A single tryptophan stands out in the largely loop-built site that an antibody Fv covers on its target, an SH3 domain-containing protein from Alcaligenes.

Target sequence: MDYLVTAPHRSEYPAPLILEKGDLLVVGDRYQGPEKWDNWIYCSTSTHAGGWVPEQIIEHLPETHTGRAMEDYSAMEMNVDKGDLVQGDRLLNGWCWCLRAQDGAQGWVPISHLSPLPSTP

Starting Fv: VH: QVQLVQSGAEVKKPGASVKVSCKASGYNFIRNAMNWMRQAPGQGLEWMGWIKPVFLVITYADKFQGRVTFTLDTSISTAYMELSRLRSDDTAVYYCARLHFSDKGFDSYWGQGTLVTVSS VL: DVVMTQSPLSLPVTLGQPASISCRSSQSLLNKFGITRLHWYLQKPGQSPQLLIYLVSYRYSGVPDRFSGSGSGTDFTLKISRVEAEDVGVYYCMQDSRKGITFGQGTKLEIK

Modelled complex:
């Protein structure tokens, strides 16, 4: 689905958490903010201090606070400006994984900053 | 404040084994992988493998498979690398390293190196 | 099994002049999320390797801005805009992945 960006979004994290399917996780706390993002779980690996992971991709293991990534994943947040055009691939927990074809940028954008564009008939 | 302090230089004969220690401080030892590298005199860096303590996941580089063993003593935050059936071409400086990403980027901390000399 | 190839292996440079080091990988380092895990280290004489550049182009804390990294896919470059005496040593490119780590052969930079 195509979107128009209605408000800017900026990330200050140059090295986001990147997972491959099967990666082992230390499963931390659920997001505790004022937004409705409570299905995001803070996870870390042996090589990364952590990032937010959608609960839908976490396979919980028997040991307490352990899990496994069920698919490849990036915690990258996309830098966008009002008026940008992006293609949405996946919507999870109030965020959309987007692609900007102009420069090939990819990442998560809050759905609150996106407005759907009409599809052609 | 992250420090990796390695054991001292060793001289060994061909066919022997060597065990190098790496004592870590200033970070969560259990949550971080420990890497091992070596460098023969006048040569480049070689990765030997890593050990990931949380799940005891160990990967040995193919060149060292069957001769190298990584172990941990989590009670003293110490990693060990043991290389067996030593040959003269195993003469090298051996390094442990913590290579870790965070929201601030990539951190790279290396031990001071341990010279292992294999000679008859 | 990713092979990293550096060029040149020996780099004599006049003080104050620019230097450029090339690194090529045997396969693309660009992942499906647009991230390239390619890093540069300097090993000064008698020292452990020190991180200079990570993720192709990010300068590690404390690294002077005369160092810069660039490239994509399989081809990467480290540049020093003006070589200083303290820049002497061996430069390595390095890739990391879930499968392991590979270094280039090293490029020895010397002042001529």
């Amino acid at each position: 689905m195509d979107y128009l960006v209605t408000a800017p979004h900026r990330s200050e994290y140059p090295a986001p958490l990147i997972l491959e399917k099967g990666d082992l996780l230390v499963v931390g706390d659920r997001y505790q903010g004022p937004e409705k993002w409570d299905n995001w779980i803070y996870c870390s690996t042996s090589t990364h201090a952590g990032g937010w992971v959608p609960e839908q991709i976490i396979e919980h293991l028997p040991e307490t606070h352990t899990g496994r990534a069920m698919e490849d994943y990036s915690a990258m947040e996309m830098n966008v400006d009002k008026g940008d055009l992006v293609q949405g691939d996946r919507l999870l927990n109030g965020w959309c994984w987007c692609l900007r074809a102009q420069d090939g940028a990819q990442g998560w954008v809050p759905i609150s900053h996106l407005s759907p564009l009409p599809s052609t008939p | 404040q992250v420090q990796l302090v390695q054991s001292g230089a060793e001289v060994k004969k061909p066919g022997a084994s060597v065990k190098v220690s790496c004592k870590a401080s200033g970070y969560n030892f259990i949550r971080n992988a420990m890497n091992w590298m070596r460098q023969a005199p006048g040569q480049g860096l070689e990765w030997m493998g890593w050990i990931k303590p949380v799940f005891l996941v160990i990967t040995y580089a193919d060149k060292f498979q069957g001769r190298v063993t990584f172990t941990l003593d989590t009670s003293i935050s110490t990693a060990y690398m043991e290389l067996s059936r030593l040959r003269s071409d195993d003469t090298a400086v051996y390094y442990c390293a913590r290579l870790h990403f965070s929201d601030k980027g990539f951190d790279s901390y290396w031990g001071q190196g341990t010279l292992v000399t294999v000679s008859s | 099994d990713v092979v990293m190839t550096q060029s040149p292996l020996s780099l004599p440079v006049t003080l104050g002049q620019p230097a450029s080091i090339s690194c090529r990988s045997s396969q693309s380092l660009l992942n499906k999320f647009g991230i390239t895990r390619l890093h540069w280290y300097l090993q000064k004489p008698g020292q452990s390797p020190q991180l200079l550049i990570y993720l192709v182009s990010y300068r590690y804390s404390g690294v002077p801005d005369r160092f810069s990294g660039s490239g994509s896919g399989t081809d990467f470059t480290l540049k020093i805009s003006r070589v200083e005496a303290e820049d002497v040593g061996v430069y390595y490119c390095m890739q990391d992945s879930r499968k392991g780590i590979t270094f280039g052969q090293g490029t020895k930079l010397e002042i001529k």

Every structure and change in binding described here is computed, and none is measured. H: and L: mark the antibody's heavy and light chains, each numbered sequentially, while target residues have no prefix. Each step edits the reference, the best design so far, and is compared with it.

## Step 1: CDR-L1 and CDR-L2

What follows from isoleucine in place of L:Phe33 and phenylalanine in place of L:Tyr58?

The variant scores far below the reference. Originally, L:Phe33 nestles against Asp72, Tyr73, Ser74 and Trp97, and L:Tyr58 rests on Pro14. The variant cannot be placed reliably, and this step alone cannot separate the edits.

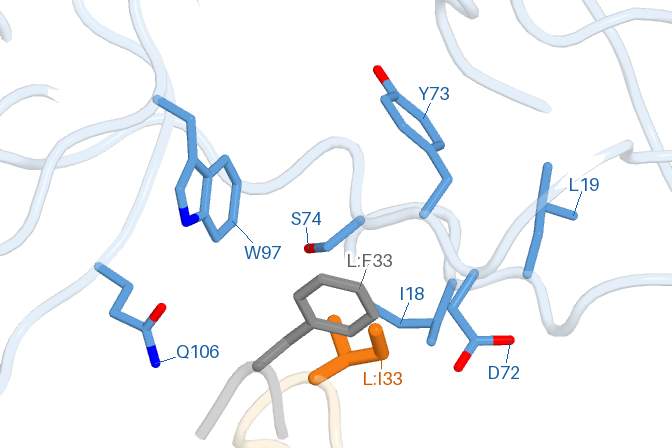
Isoleucine (orange) in place of L:Phe33 (gray), overlaid on the reference pose, with target residues including Tyr73 and Trp97 in blue. These views use one predicted model apiece and draw its polar contacts as dashes; only those that persist from model to model count as bonds in the text.

## Step 2: CDR-H1 and CDR-L1

How do threonine in place of H:Arg31 and isoleucine in place of L:Asn31 fare?

Predicted binding is essentially unchanged. Before and after, the heavy-chain residue only grazes the region around Ser46, and the light-chain residue Ile18. L:Lys32 loses its backbone hydrogen bond to Gln106, apparently at little cost.

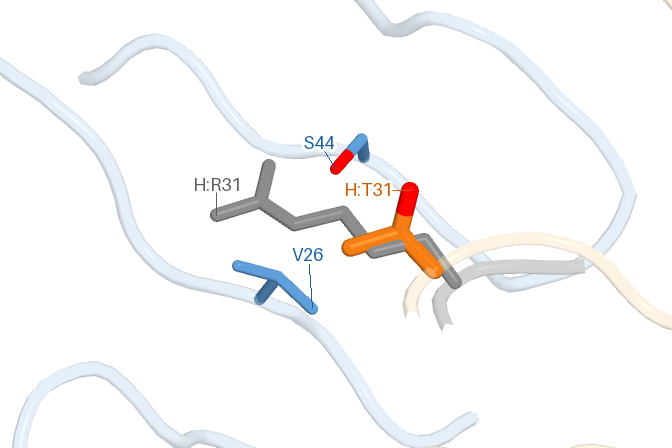
Threonine in place of H:Arg31, with Val26 and Ser44.

## Step 3: CDR-H3

What does glutamine in place of H:Phe101 do?

It is predicted to impair binding. The phenylalanine lies against Ala15 and His48 while its backbone hydrogen-bonds to those of Thr47 and Ala49. Glutamine gives no dependable pose, suggesting that the ring helps hold this pairing.

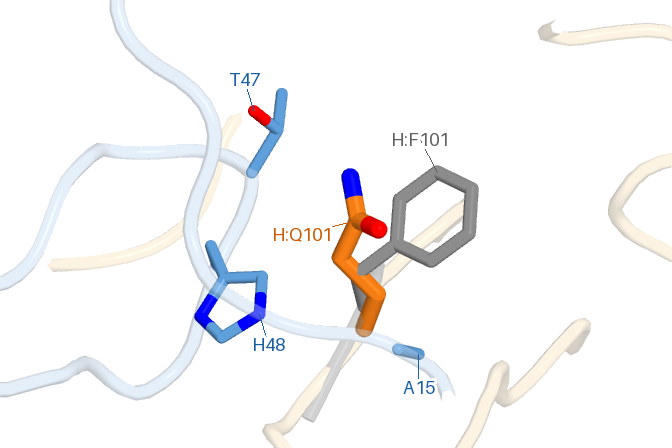
Glutamine in place of H:Phe101, with Ala15, Thr47 and His48.

## Step 4: CDR-L2

What about phenylalanine in place of L:Tyr58 alone?

It scores about level with the reference. Either ring rests on Pro14, so the hydroxyl seems dispensable. This points to the L:Phe33 edit as the likely cause of the loss in step 1.

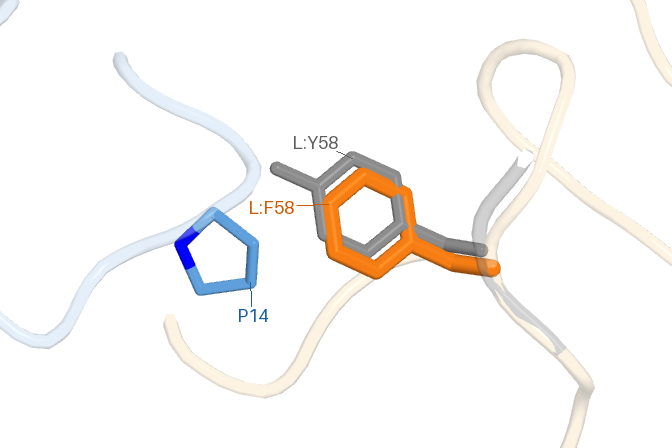
Phenylalanine in place of L:Tyr58, beside Pro14.

## Step 5: CDR-L1

What comes of glycine in place of L:Lys32 and leucine in place of L:Ile35?

Together they are predicted to impair binding severely. The lysine forms a salt bridge with Asp72, whereas the isoleucine only brushes Ile18 and Met76. The new pose is uncertain, but glycine cannot supply that bridge; either edit may contribute.

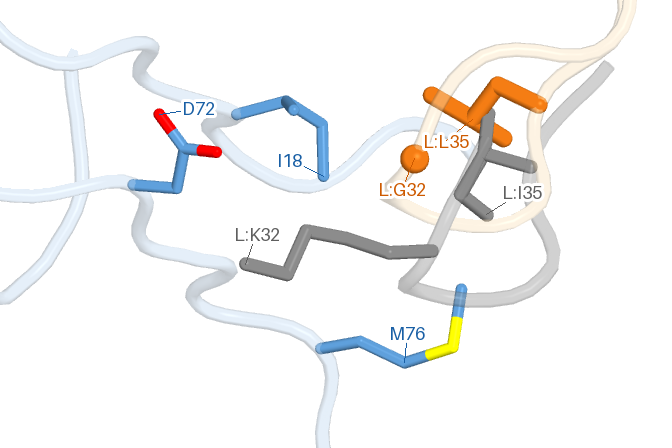
Glycine in place of L:Lys32 and leucine in place of L:Ile35, with Ile18, Asp72 and Met76.

## Step 6: CDR-H2 and CDR-L1

How does the design take tryptophan in place of H:Phe55 and isoleucine in place of L:Phe33?

It scores far below the reference. H:Phe55 normally covers Leu24, Leu25 and Thr66, and L:Phe33 the patch around Trp97. With both contacts altered and no trustworthy pose, the loss cannot be apportioned.

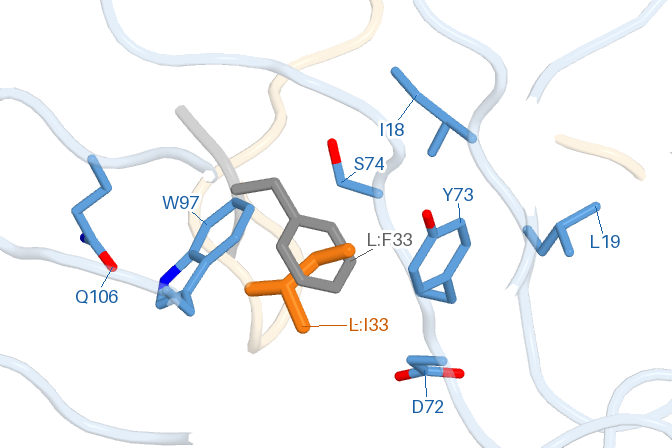
Isoleucine in place of L:Phe33, with Asp72, Tyr73, Ser74 and Trp97.

## Step 7: CDR-L1

What is the effect of serine in place of L:Lys32?

This edit is predicted to impair binding greatly. Short, uncharged serine cannot reproduce the salt bridge to Asp72, and no reliable pose emerges. Losing the lysine could therefore explain step 5 as well.

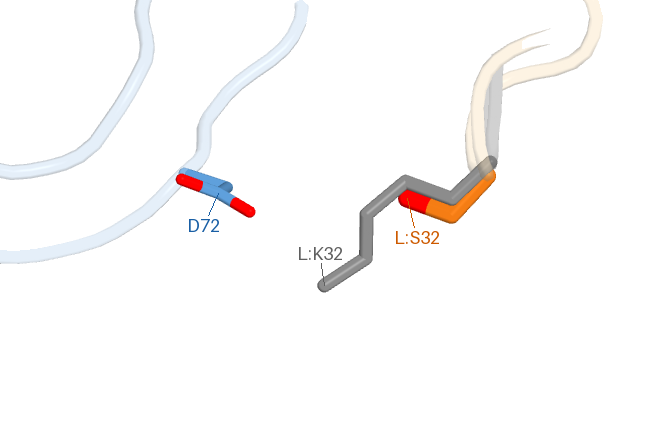
Serine in place of L:Lys32, beside Asp72.

## Step 8: CDR-H3 and CDR-L1

Where do glycine in place of H:Ser102 and leucine in place of L:Phe33 leave the design?

It scores far below the reference. The serine only skims Ala15, His48 and Ala49, and the new contacts are uncertain. Leucine may fit Tyr73 and Trp97 less well than a flat ring, though glycine could also loosen CDR-H3.

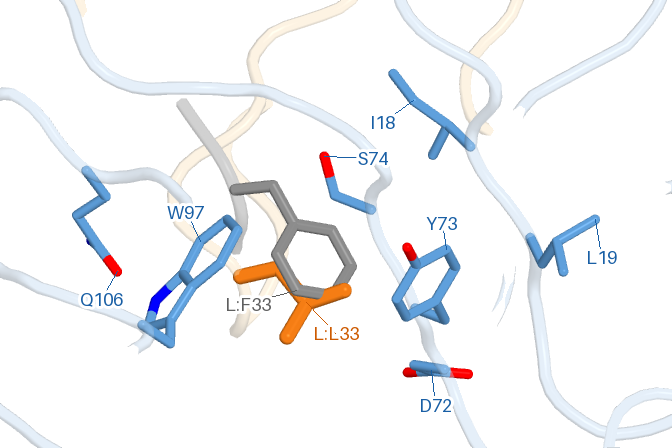
Leucine in place of L:Phe33, with Asp72, Tyr73, Ser74 and Trp97.

## Step 9: CDR-H2

What happens with isoleucine in place of H:Phe55?

The edit is predicted to impair binding sharply, and the pose becomes unreliable. Hydrophobicity alone seems insufficient for Leu24, Leu25 and Thr66: a branched side chain probably lacks the ring's reach and flat face.

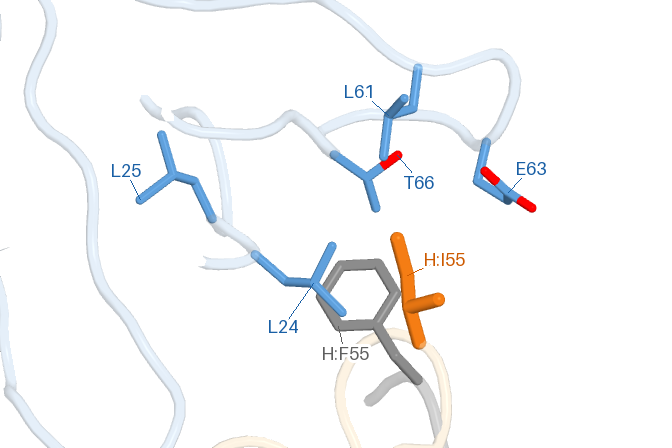
Isoleucine in place of H:Phe55, with Leu24, Leu25 and Thr66.

## Step 10: CDR-H3

How does threonine in place of H:Phe101 compare?

It scores far below the reference and cannot be positioned with confidence. Small, branched threonine probably replaces even less of the ring's contact with Ala15 and His48 than glutamine does.

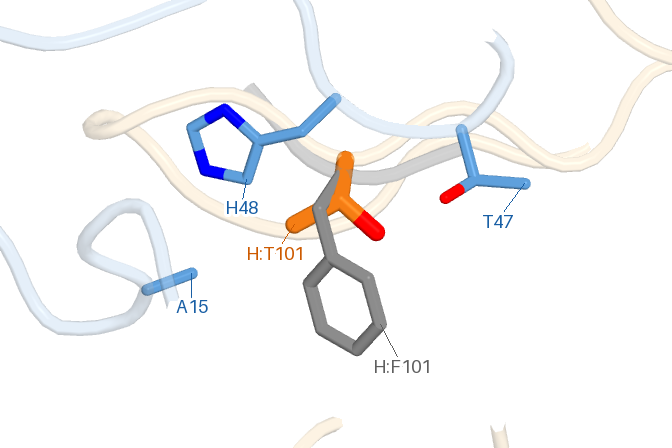
Threonine in place of H:Phe101, with Ala15, Thr47 and His48.

## Step 11: CDR-H3

What results from histidine in place of H:Leu99?

Predicted binding hardly moves. Leucine has no consistent target contact, and histidine just reaches Thr47. The bond from L:Lys32 to Gln106 again disappears without an evident penalty.

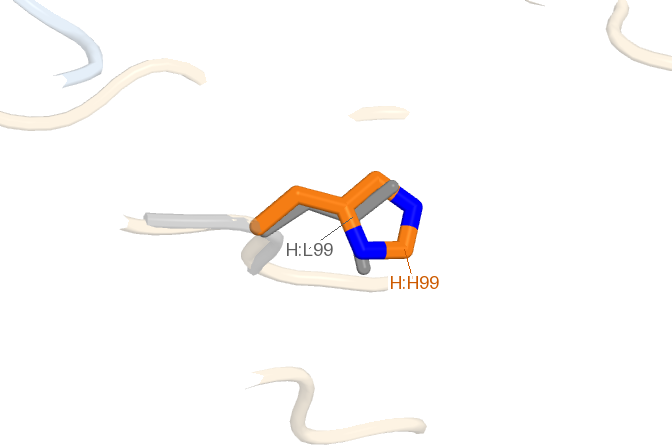
Histidine in place of H:Leu99, with no target residue near enough to draw.

## Step 12: CDR-L2

What does asparagine in place of L:Tyr58 do?

The variant roughly ties with the reference. Close contact with Pro14 dwindles to a light touch, so this ring appears to contribute little.

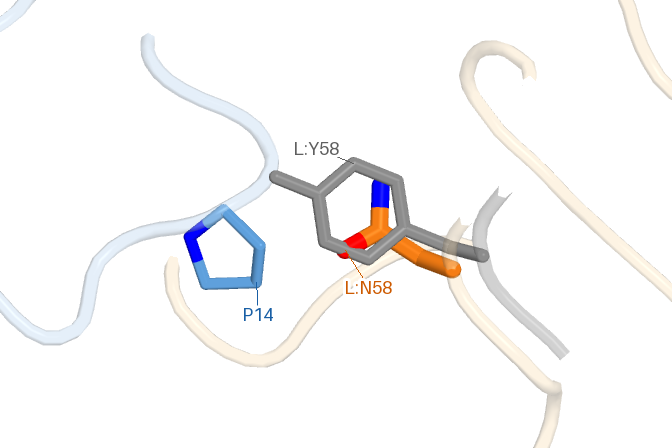
Asparagine in place of L:Tyr58, beside Pro14.

## Step 13: CDR-H3

How does asparagine in place of H:Asp103 fare?

It scores above the reference and is carried forward. The residue still leans on Tyr13 and gains a backbone-to-backbone hydrogen bond with Ala15. A neutral amide may sit more comfortably than a carboxylate against these uncharged residues.

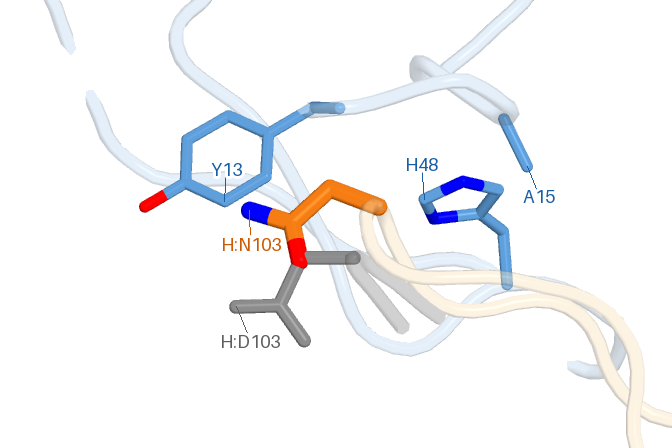
Asparagine in place of H:Asp103, with Tyr13, Ala15 and His48.

## Step 14: CDR-H3

What follows from leucine in place of H:His100 and tyrosine in place of H:Phe101?

The pair is predicted to improve binding, and both edits join the reference. Histidine contacts His48 and Ala49, hydrogen-bonding to the latter's backbone; leucine gives up that bond and lies against Thr47 and His48. Tyrosine preserves the His48 contact and backbone pairing, while H:Lys104 loses its packing against Tyr13. These contacts do not explain the gain or assign it to either edit.

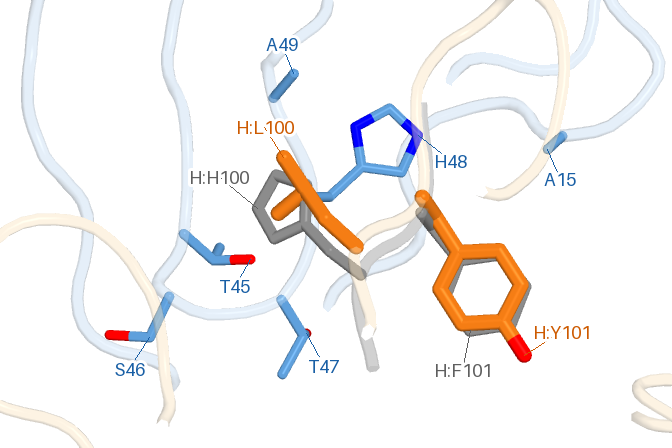
Leucine in place of H:His100 and tyrosine in place of H:Phe101, with Thr47, His48 and Ala49.

## Step 15: CDR-H2

What about isoleucine in place of H:Pro53?

Scoring above the reference, this variant replaces it. Proline makes no lasting contact, whereas isoleucine brushes Ser46, and H:Phe55 now also reaches Val26. Removing proline's constraint may let the loop settle onto that hydrophobic strand.

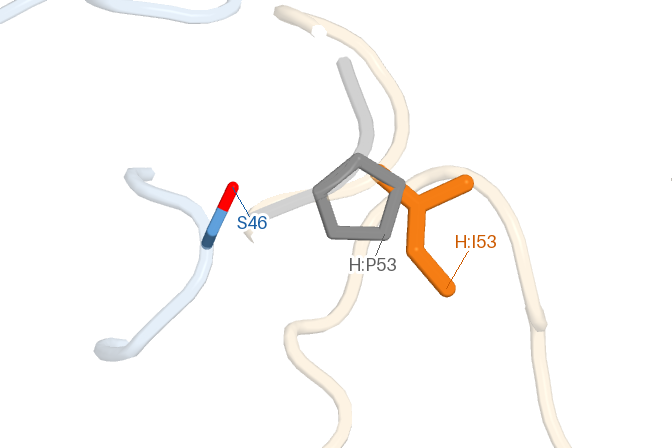
Isoleucine in place of H:Pro53, beside Ser46.

## Step 16: CDR-H3

What comes of phenylalanine in place of H:Tyr101 and aspartate in place of H:Asn103?

The double reversal scores below the reference and is dropped. Contacts with Thr47, His48, Ala49 and Tyr13 are unchanged and offer no explanation. The result agrees with step 13, although the Ala15 bond is now absent even with asparagine.

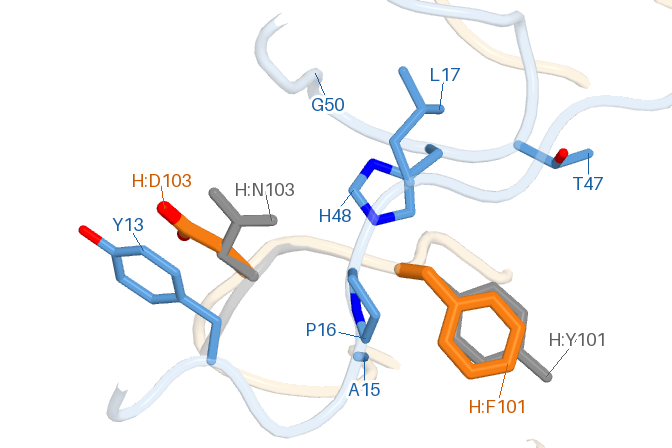
Phenylalanine in place of H:Tyr101 and aspartate in place of H:Asn103, with Tyr13, Ala15, Thr47 and His48.

## Step 17: CDR-H2 and CDR-H3

How do tryptophan in place of H:Phe55 and phenylalanine in place of H:Tyr101 compare?

They are predicted to impair binding, so the reference stands. Tryptophan retains Leu24, Leu25 and Thr66 but loses Val26, and H:Ala33 no longer presses against Ser46. Phenylalanine keeps the tyrosine's contacts. The bulkier indole may shift the fit, though the missing hydroxyl could also matter.

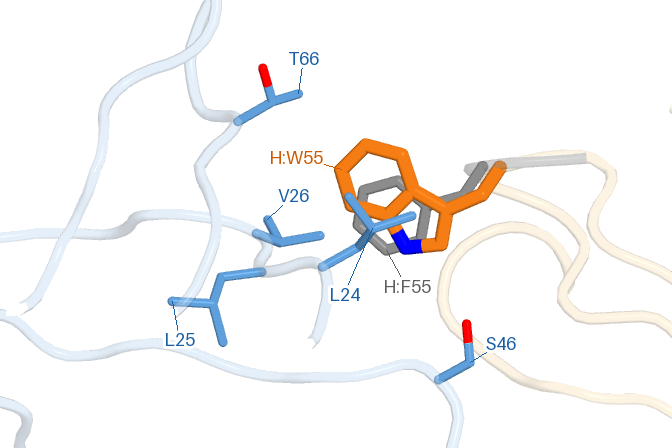
Tryptophan in place of H:Phe55, with Leu24, Leu25, Val26, Ser46 and Thr66.

## What the predictions favor

The best design comes from step 15 and scores far above the start, carrying H:Ile53, H:Leu100, H:Tyr101 and H:Asn103.

Final Fv: VH: QVQLVQSGAEVKKPGASVKVSCKASGYNFIRNAMNWMRQAPGQGLEWMGWIKIVFLVITYADKFQGRVTFTLDTSISTAYMELSRLRSDDTAVYYCARLLYSNKGFDSYWGQGTLVTVSS VL: DVVMTQSPLSLPVTLGQPASISCRSSQSLLNKFGITRLHWYLQKPGQSPQLLIYLVSYRYSGVPDRFSGSGSGTDFTLKISRVEAEDVGVYYCMQDSRKGITFGQGTKLEIK

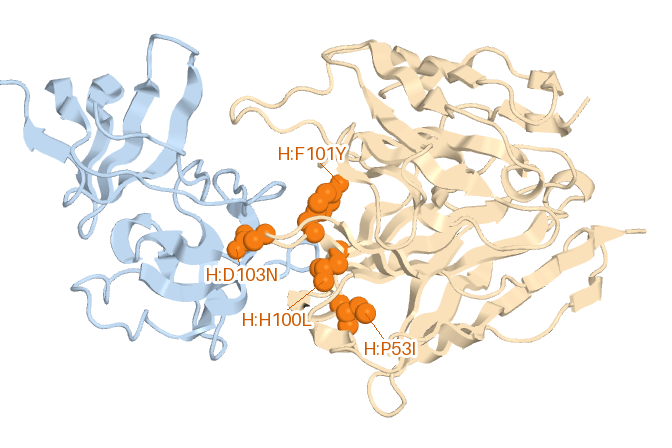
The final complex, with the target pale blue, the binder pale orange and side chains that differ from the start as orange spheres.

The predictions favor three aromatic anchors: H:Phe55 on the Leu24 to Val26 strand and Thr66, L:Phe33 against Tyr73 and Trp97, and H:Tyr101 on His48, with its backbone paired to Thr47 and Ala49. They also favor a positive side chain, L:Lys32, opposite Asp72 and a neutral amide, H:Asn103, beside Tyr13. H:Ile53 seems to help indirectly, while H:Leu100 and the choice of tyrosine over phenylalanine next to it are supported only in combined edits. L:Arg98 forms salt bridges with Glu20 and Asp23, and H:Ala33 pairs with the backbone of Ser46, but neither position is varied.

The models disfavor trading the anchor rings for aliphatic or small polar side chains, although the evidence for L:Phe33 comes from paired edits. They also disfavor removing the lysine and, less certainly, enlarging H:Phe55. The peripheral H:Arg31, H:Leu99, L:Asn31 and L:Tyr58 tolerate the replacements tried, with little change in predicted binding.